The target is a bacterial metal-dependent hydrolase: MSRFRPIDREIDFCLRRDALPAAREHFIRWYSQRGRAWLSSRVADYQSRMEAAPAGVKVQELGHRWGSCGKGDWLYFHWKAILLPARIAEYVVVHELAHLHEPHHTPAFWLRVERAMPDYAQRKAWLAEHGIDVDVL

The starting binder is a nanobody of 119 residues: QVQLVETGGGLVQPGGSLRLSCAASGFTFDDYYMGWARQVPGKGLEWVSRIGGFAPLYYQDSVKGRFTISRDNAKSTVYLQMNSLKPEDTAVYYCAKQVGLNPGTADLWGQGTQVTVSS

Backbone model:
Amino acid sequence: MSRFRPIDREIDFCLRRDALPAAREHFIRWYSQRGRAWLSSRVADYQSRMEAAPAGVKVQELGHRWGSCGKGDWLYFHWKAILLPARIAEYVVVHELAHLHEPHHTPAFWLRVERAMPDYAQRKAWLAEHGIDVDVL
Amino acid sequence: QVQLVETGGGLVQPGGSLRLSCAASGFTFDDYYMGWARQVPGKGLEWVSRIGGFAPLYYQDSVKGRFTISRDNAKSTVYLQMNSLKPEDTAVYYCAKQVGLNPGTADLWGQGTQVTVSS
């Protein structure tokens, strides 16, 4: 297993911050287009159960955040969210949908998340432990 | 019973195609990254391809454009479509489960399936 170096692989190299800008930009654009479709499907699956009516989904650079609930009830997701395991990315979706009702991380916010996704704490813990490997890309 | 089972290997002529399948059981498939590695005769184990939630993350230079990784989460299965096969693709191919993006987090491996490319 010591022959495997995550930062030396071609696709990992193209997504790294120090890759050639044009190559990195092409891969981000490709992932963002496919990720938007997938994330929109996840939002559609959860929004009725969470009694939420987002205006839509956008995928873009969000700095240090995985997601954001913006003006006009638009949901924003970091393009890197599409690199997360499916169930972890779904937690980000549920988190942002909950913000349509609770703008702050109060007990009421976490209760809404838990009702929609009873195992959210495990998925949140995954991000704390493993999310950095995706975030530094 | 936690396991990965590879199928679809075999003997094929240069230029031919094979599709490998890896059926997962005993764990929540959607929580994990998946990948294919191969053991080429006389060489160490090397990553061939890896896939995230739905999108490919990695292809080795020698297979880029010829191999395609995909997954079907409803069937708990990851695939490797191998086209334009070359003799140097001859290897035992292994499926792997990864907890995180770093391939060093691979913690479950299949038994392997032999791929032989020979005229």
């Amino acid at each position: 297993m010591s022959r495997f170096r995550p930062i030396d692989r071609e696709i990992d190299f193209c997504l790294r911050r120090d890759a050639l800008p044009a190559a990195r930009e092409h891969f981000i654009r490709w992932y963002s287009q496919r990720g938007r479709a997938w994330l929109s499907s996840r939002v559609a699956d959860y929004q009725s159960r969470m009694e939420a009516a987002p205006a839509g989904v956008k995928v873009q650079e969000l700095g240090h955040r995985w997601g954001s609930c913006g003006k006009g009830d638009w949901l924003y997701f970091h393009w890197k969210a599409i690199l997360l395991p499916a169930r972890i990315a779904e937690y980000v979706v549920v988190h942002e949908l909950a913000h349509l009702h609770e703008p702050h991380h109060t007990p009421a916010f976490w209760l809404r998340v838990e009702r929609a996704m009873p195992d959210y704490a495990q998925r949140k813990a995954w991000l704390a432990e493993h999310g950095i490997d995706v975030d530094v890309l | 019973q936690v396991q990965l089972v590879e199928t679809g290997g075999g003997l094929v002529q240069p230029g031919g195609s094979l599709r490998l399948s890896c059926a997962a059981s005993g764990f929540t498939f959607d929580d994990y990254y998946m990948g294919w590695a191969r053991q080429v005769p006389g060489k160490g184990l090397e990553w061939v391809s890896r896939i995230g939630g739905f999108a490919p993350l990695y292809y080795q230079d020698s297979v880029k454009g010829r191999f395609t990784i995909s997954r079907d989460n409803a069937k708990s299965t990851v695939y490797l479509q191998m086209n334009s096969l070359k003799p140097e693709d001859t290897a035992v191919y292994y499926c792997a489960k990864q907890v995180g993006l770093n391939p060093g987090t691979a913690d479950l491996w299949g038994q392997g399936t032999q791929v032989t490319v020979s005229s």

The site on the target is mostly helical. It offers aromatic and aliphatic side chains, including W30, Y31, W38, I82, L83 and W126, along with charged ones such as D8, R9, E10, R87 and D133. Loop residues M1, F4, L84, P85 and L137 also belong to it. Numbering is sequential along each chain and follows no antibody scheme.

Every structure and binding outcome here is computed rather than measured. Each mutant is made from the best design so far, the incumbent, and compared with it.

What happens when the binder takes D to Q at position 30, in CDR1, together with Y to V at position 59, in CDR2? The starting design has no reliable pose, so neither old residue has known partners. The pair is predicted to impair binding and is dropped. The mutant cannot be placed reliably either, and the effects of the two replacements cannot be separated.

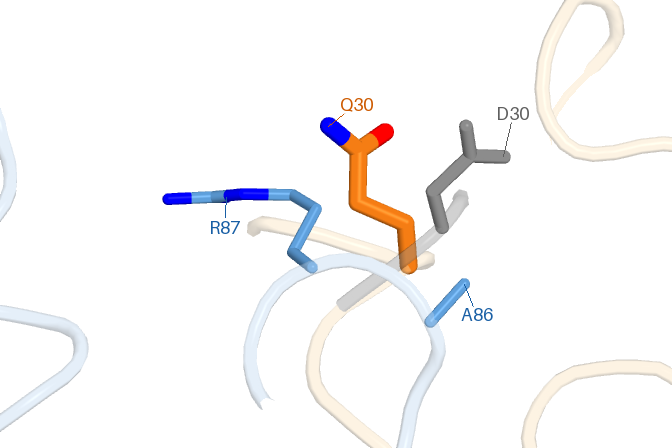
D to Q at position 30 is shown with target A86 and R87, with the old side chain gray, the new one orange and target residues blue. Only one of the repeated predictions is pictured each time, with dashes for its possible hydrogen bonds; the text follows the consensus of the predictions, so the two can differ.

How does Y to V at position 58, in CDR2, fare? The tyrosine's contacts in the starting design are likewise unknown. The calculation disfavors this mutant. A small branched side chain replaces a broad aromatic ring, but with the pose still uncertain, no contact explains the result.

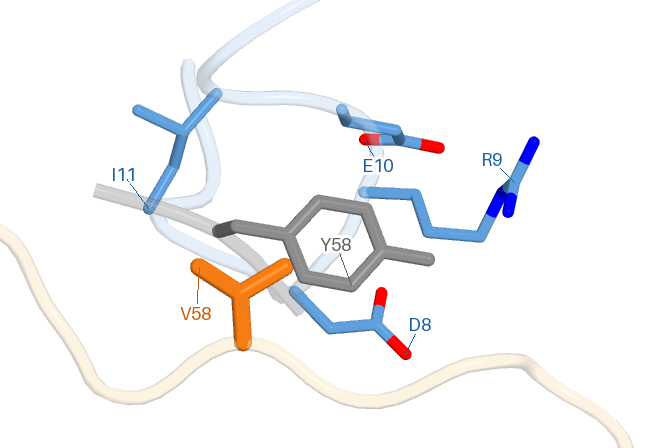
Y to V at position 58 is shown with target D8, R9, E10 and I11.

What about A to V at position 55, also in CDR2? No partners can be assigned to the alanine. This replacement is expected to enhance affinity, and the mutant becomes the incumbent. The nanobody now has a credible pose, with V55 resting against target W30, Y31 and I82. Valine's extra methyl groups probably fit this hydrophobic patch more fully than alanine can.

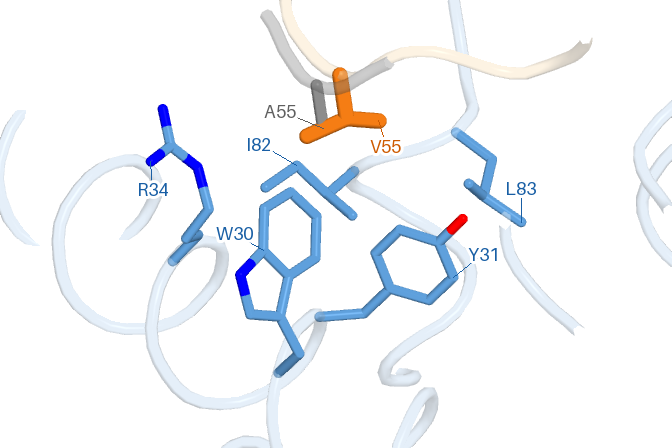
A to V at position 55 is shown with target W30, Y31, R34, I82 and L83.

With V55 in place, what does Y to K at position 58 do? In the incumbent, the tyrosine lies against target E10. Predicted binding is about the same, and the tyrosine stays. The lysine finds no lasting partner, so a positive charge near an acidic residue does not guarantee a salt bridge. The ring's contact with E10 seems to contribute little here.

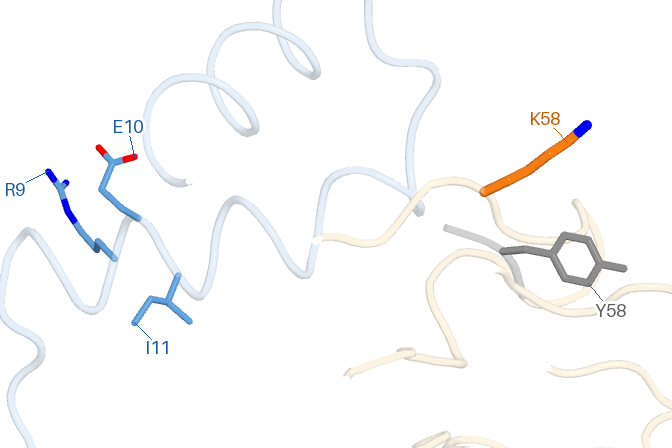
Y to K at position 58 is shown with target R9, E10 and I11.

What follows from T to A at position 28, in CDR1? The threonine sits against target R87. The replacement is expected to reduce affinity. The pose becomes uncertain, perhaps because alanine is too small to support the arginine as threonine does.

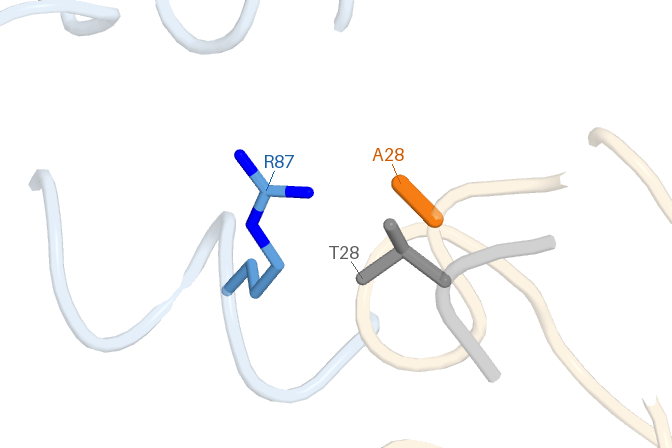
T to A at position 28 is shown with target R87.

How does D to Q at position 30 fare on its own? The aspartate leans on target R87, and its backbone hydrogen-bonds to the backbone of target A86 and R87. The calculation strongly disfavors this mutant, and no dependable pose remains. Glutamine has the same backbone groups, so the loss may come from its greater length or its lack of a negative charge beside the arginine.

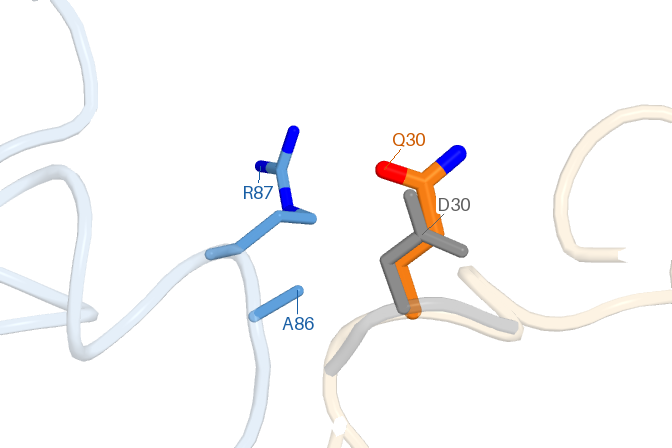
D to Q at position 30 is shown with target A86 and R87.

And D to W at position 30? The aspartate being replaced holds the same contacts with target A86 and R87. Tryptophan is predicted to impair binding severely. The nanobody can no longer be placed with confidence, which suggests that a bulky, neutral ring suits this close backbone pairing poorly.

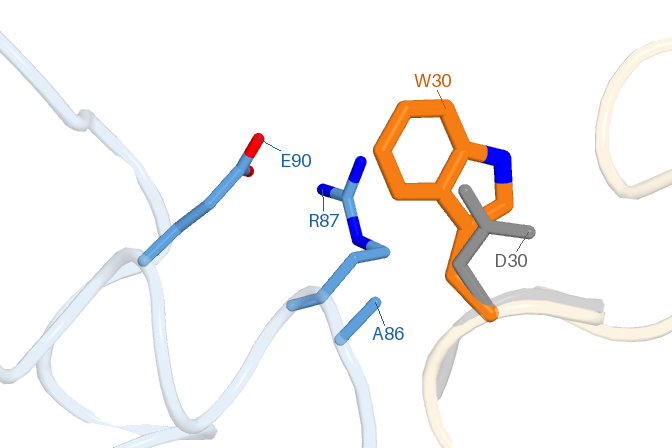
D to W at position 30 is shown with target A86, R87 and E90.

What comes of combining Y to H at position 32, in CDR1, with G to D at position 100, in CDR3? The tyrosine only grazes target P85, and the glycine brushes target W126 and H130. Together the replacements are expected to reduce affinity sharply. The pose is unresolved, and the cause could be the smaller ring, the added charged side chain or both.

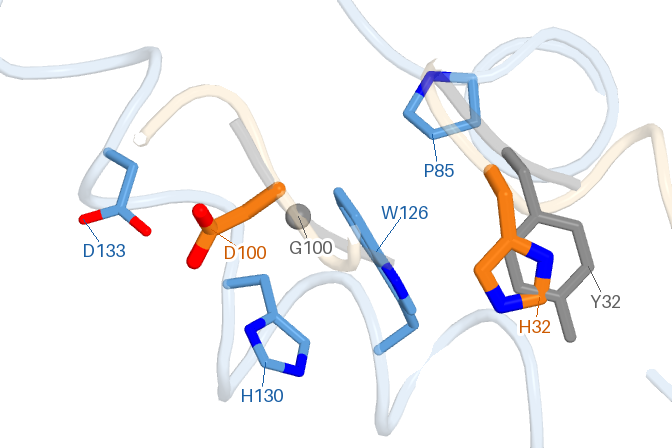
Y to H at position 32 and G to D at position 100 are shown with target P85, W126, H130 and D133.

What is the effect of T to S at position 105, in CDR3? The threonine has no consistent contact with the target. The mutant is disfavored by the calculation. Serine has no steady partner either, but the pose shifts: binder L101 meets target F13, while binder Y58 leaves target E10. The missing methyl group may act indirectly, through the shape of the loop.

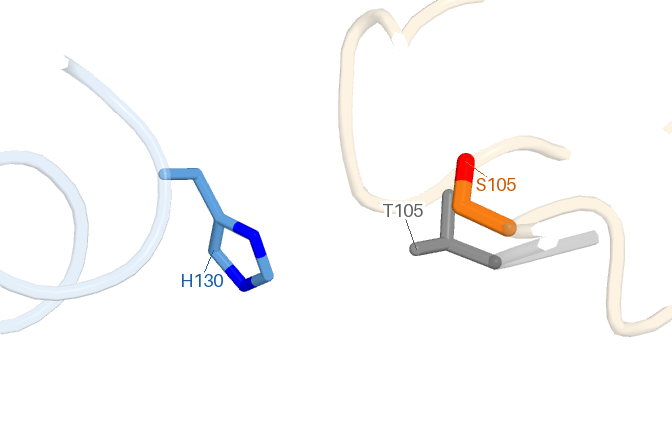
T to S at position 105 is shown with target H130.

How does the design respond to V to G at position 99, in CDR3? The valine rests on target H130, and its backbone hydrogen-bonds to target W126. The replacement is predicted to impair binding greatly, leaving no reliable pose. Glycine removes the packing surface and adds flexibility, which could also unsettle the hydrogen bond.

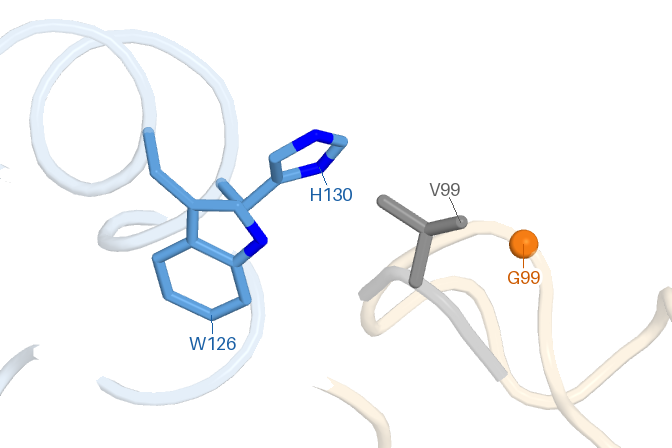
V to G at position 99 is shown with target W126 and H130.

What does D to S at position 30 bring? The incumbent's aspartate still pairs with the backbone of target A86 and R87. The calculation heavily disfavors serine, and the pose is again uncertain. Small, medium and large neutral side chains have now all fared poorly here, pointing to aspartate's charge or its influence on loop shape rather than size alone.

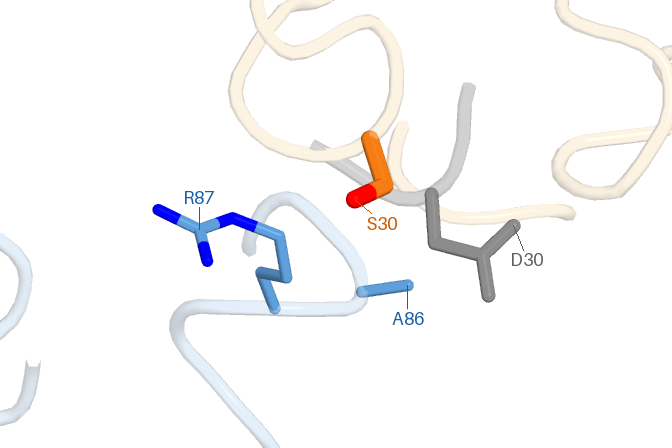
D to S at position 30 is shown with target A86 and R87.

What about G to Y at position 100? The glycine makes only glancing contact with target W126 and H130. This mutant is expected to reduce affinity by a wide margin and has no trustworthy pose. There may be no room for a ring, or CDR3 may need a backbone conformation that glycine adopts most easily.

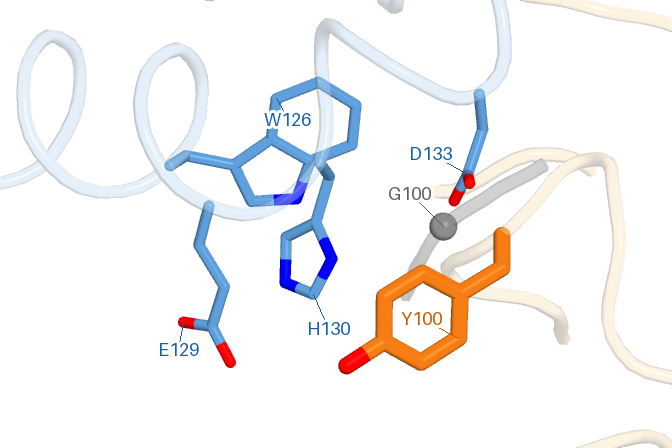
G to Y at position 100 is shown with target W126, E129, H130 and D133.

What happens with G to A at position 52, in CDR2, plus N to D at position 102, in CDR3? The glycine has no steady partner, and the asparagine just reaches target R5 and D133. The pair is predicted to improve binding, and both replacements join V55 in the incumbent. A52 now nestles against target L83, D102 holds no stable contact, and binder G53 loses its backbone hydrogen bond to target L84. Added hydrophobic contact may help, as may a negative charge near the target's arginines, but neither replacement is tested alone.

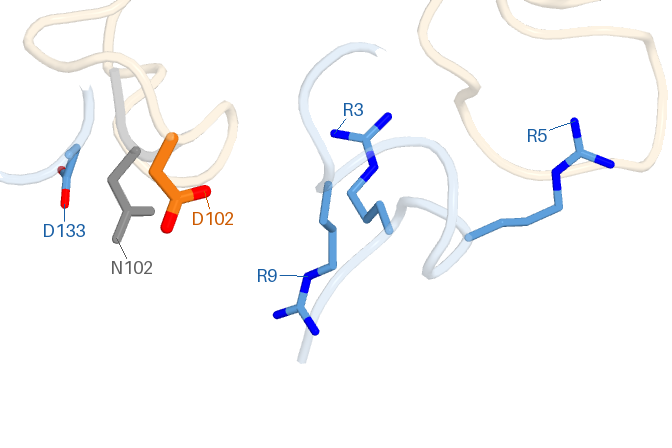
N to D at position 102 is shown with target R3, R5, R9 and D133.

How does F to Y at position 54, in CDR2, compare? The phenylalanine lies against target W38 and I82. The calculation favors this mutant, which becomes the incumbent. Tyrosine keeps those partners, and neighboring binder V55 now also reaches target R34. No hydrogen bond appears for the new hydroxyl, so the gain may reflect a small adjustment in how the loop sits.

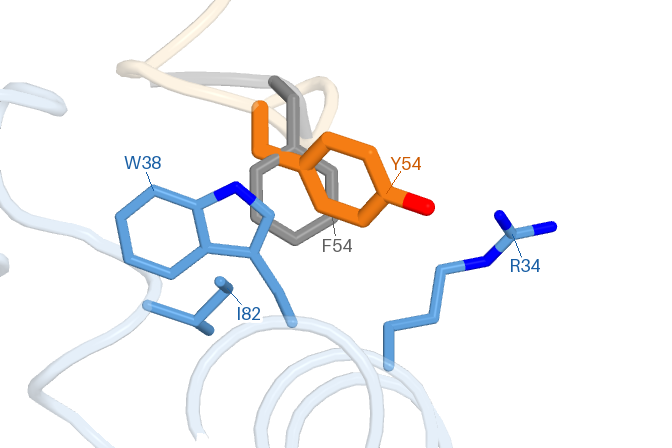
F to Y at position 54 is shown with target R34, W38 and I82.

What does G to S at position 100 do? The glycine still skims target W126 and H130. Serine is predicted to impair binding severely, and the pose loses definition. Since a small side chain fares badly just as tyrosine does, the position probably needs glycine's backbone freedom or its very close approach.

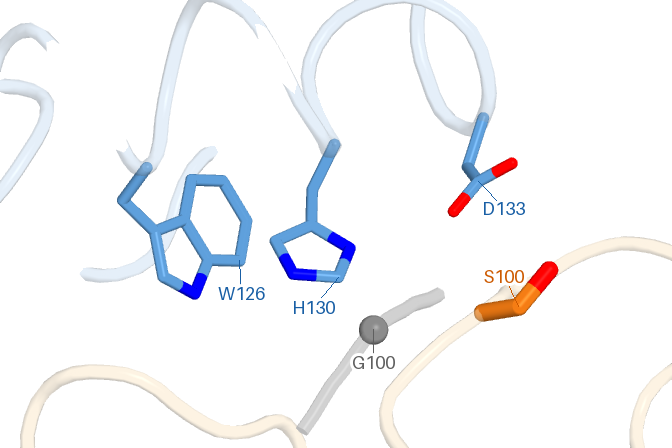
G to S at position 100 is shown with target W126, H130 and D133.

What results from R to K at position 50, in CDR2? The arginine touches target D8 only lightly. The replacement is expected to reduce affinity greatly, and no convincing pose emerges. The charge is unchanged, and so faint a contact does not explain the loss. Arginine's broad guanidinium group might help organize the binder's own surface.

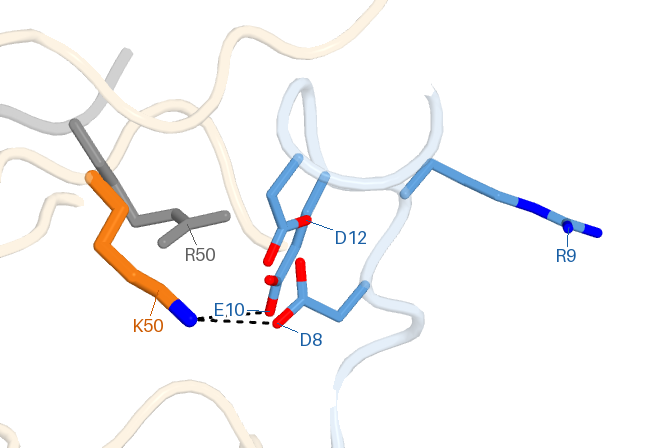
R to K at position 50 is shown with target D8, R9, E10 and D12.

The best design overall carries G to A at position 52, F to Y at position 54, A to V at position 55 and N to D at position 102. Together they are predicted to improve binding greatly over the start, with moderate confidence in the modelled interface.

Its sequence is: QVQLVETGGGLVQPGGSLRLSCAASGFTFDDYYMGWARQVPGKGLEWVSRIAGYVPLYYQDSVKGRFTISRDNAKSTVYLQMNSLKPEDTAVYYCAKQVGLDPGTADLWGQGTQVTVSS

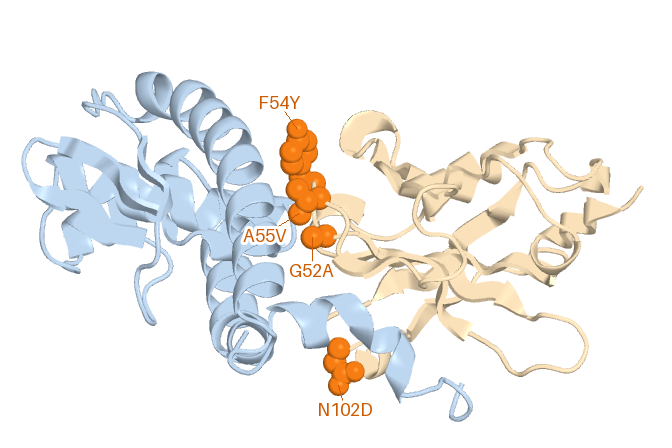
The whole final complex is shown with the target pale blue, the binder pale orange and the side chains that differ from the start as orange spheres.

Against this target, the predictions favor a CDR2 that covers the hydrophobic patch: valine at binder position 55 against target W30, Y31, R34 and I82, and tyrosine at 54 against target W38 and I82. Alanine at 52 and aspartate at 102 are favored as a pair. In the final model, A52 meets target L83, D102 forms a salt bridge with target R9, and the backbone bond from binder G53 to target L84 is present again.

In CDR1, the predictions favor threonine at 28 and aspartate at 30 around target R87. In CDR3, they favor valine at 99 and glycine at 100 beside target W126 and H130. Other modelled contacts go untested, including salt bridges from binder D31 and K64 to target R87 and E10 respectively, binder Y33 against target L83, P85 and W126, binder L101 against target V134 and L137, and hydrophobic framework residues around target F4.

The calculations argue against neutral replacements at binder position 30, any of the tested side chains at 100, and trimming the side chains at 28 or 99. They also favor keeping binder R50 and T105, where even conservative replacements are predicted to impair binding despite little or no direct contact with the target.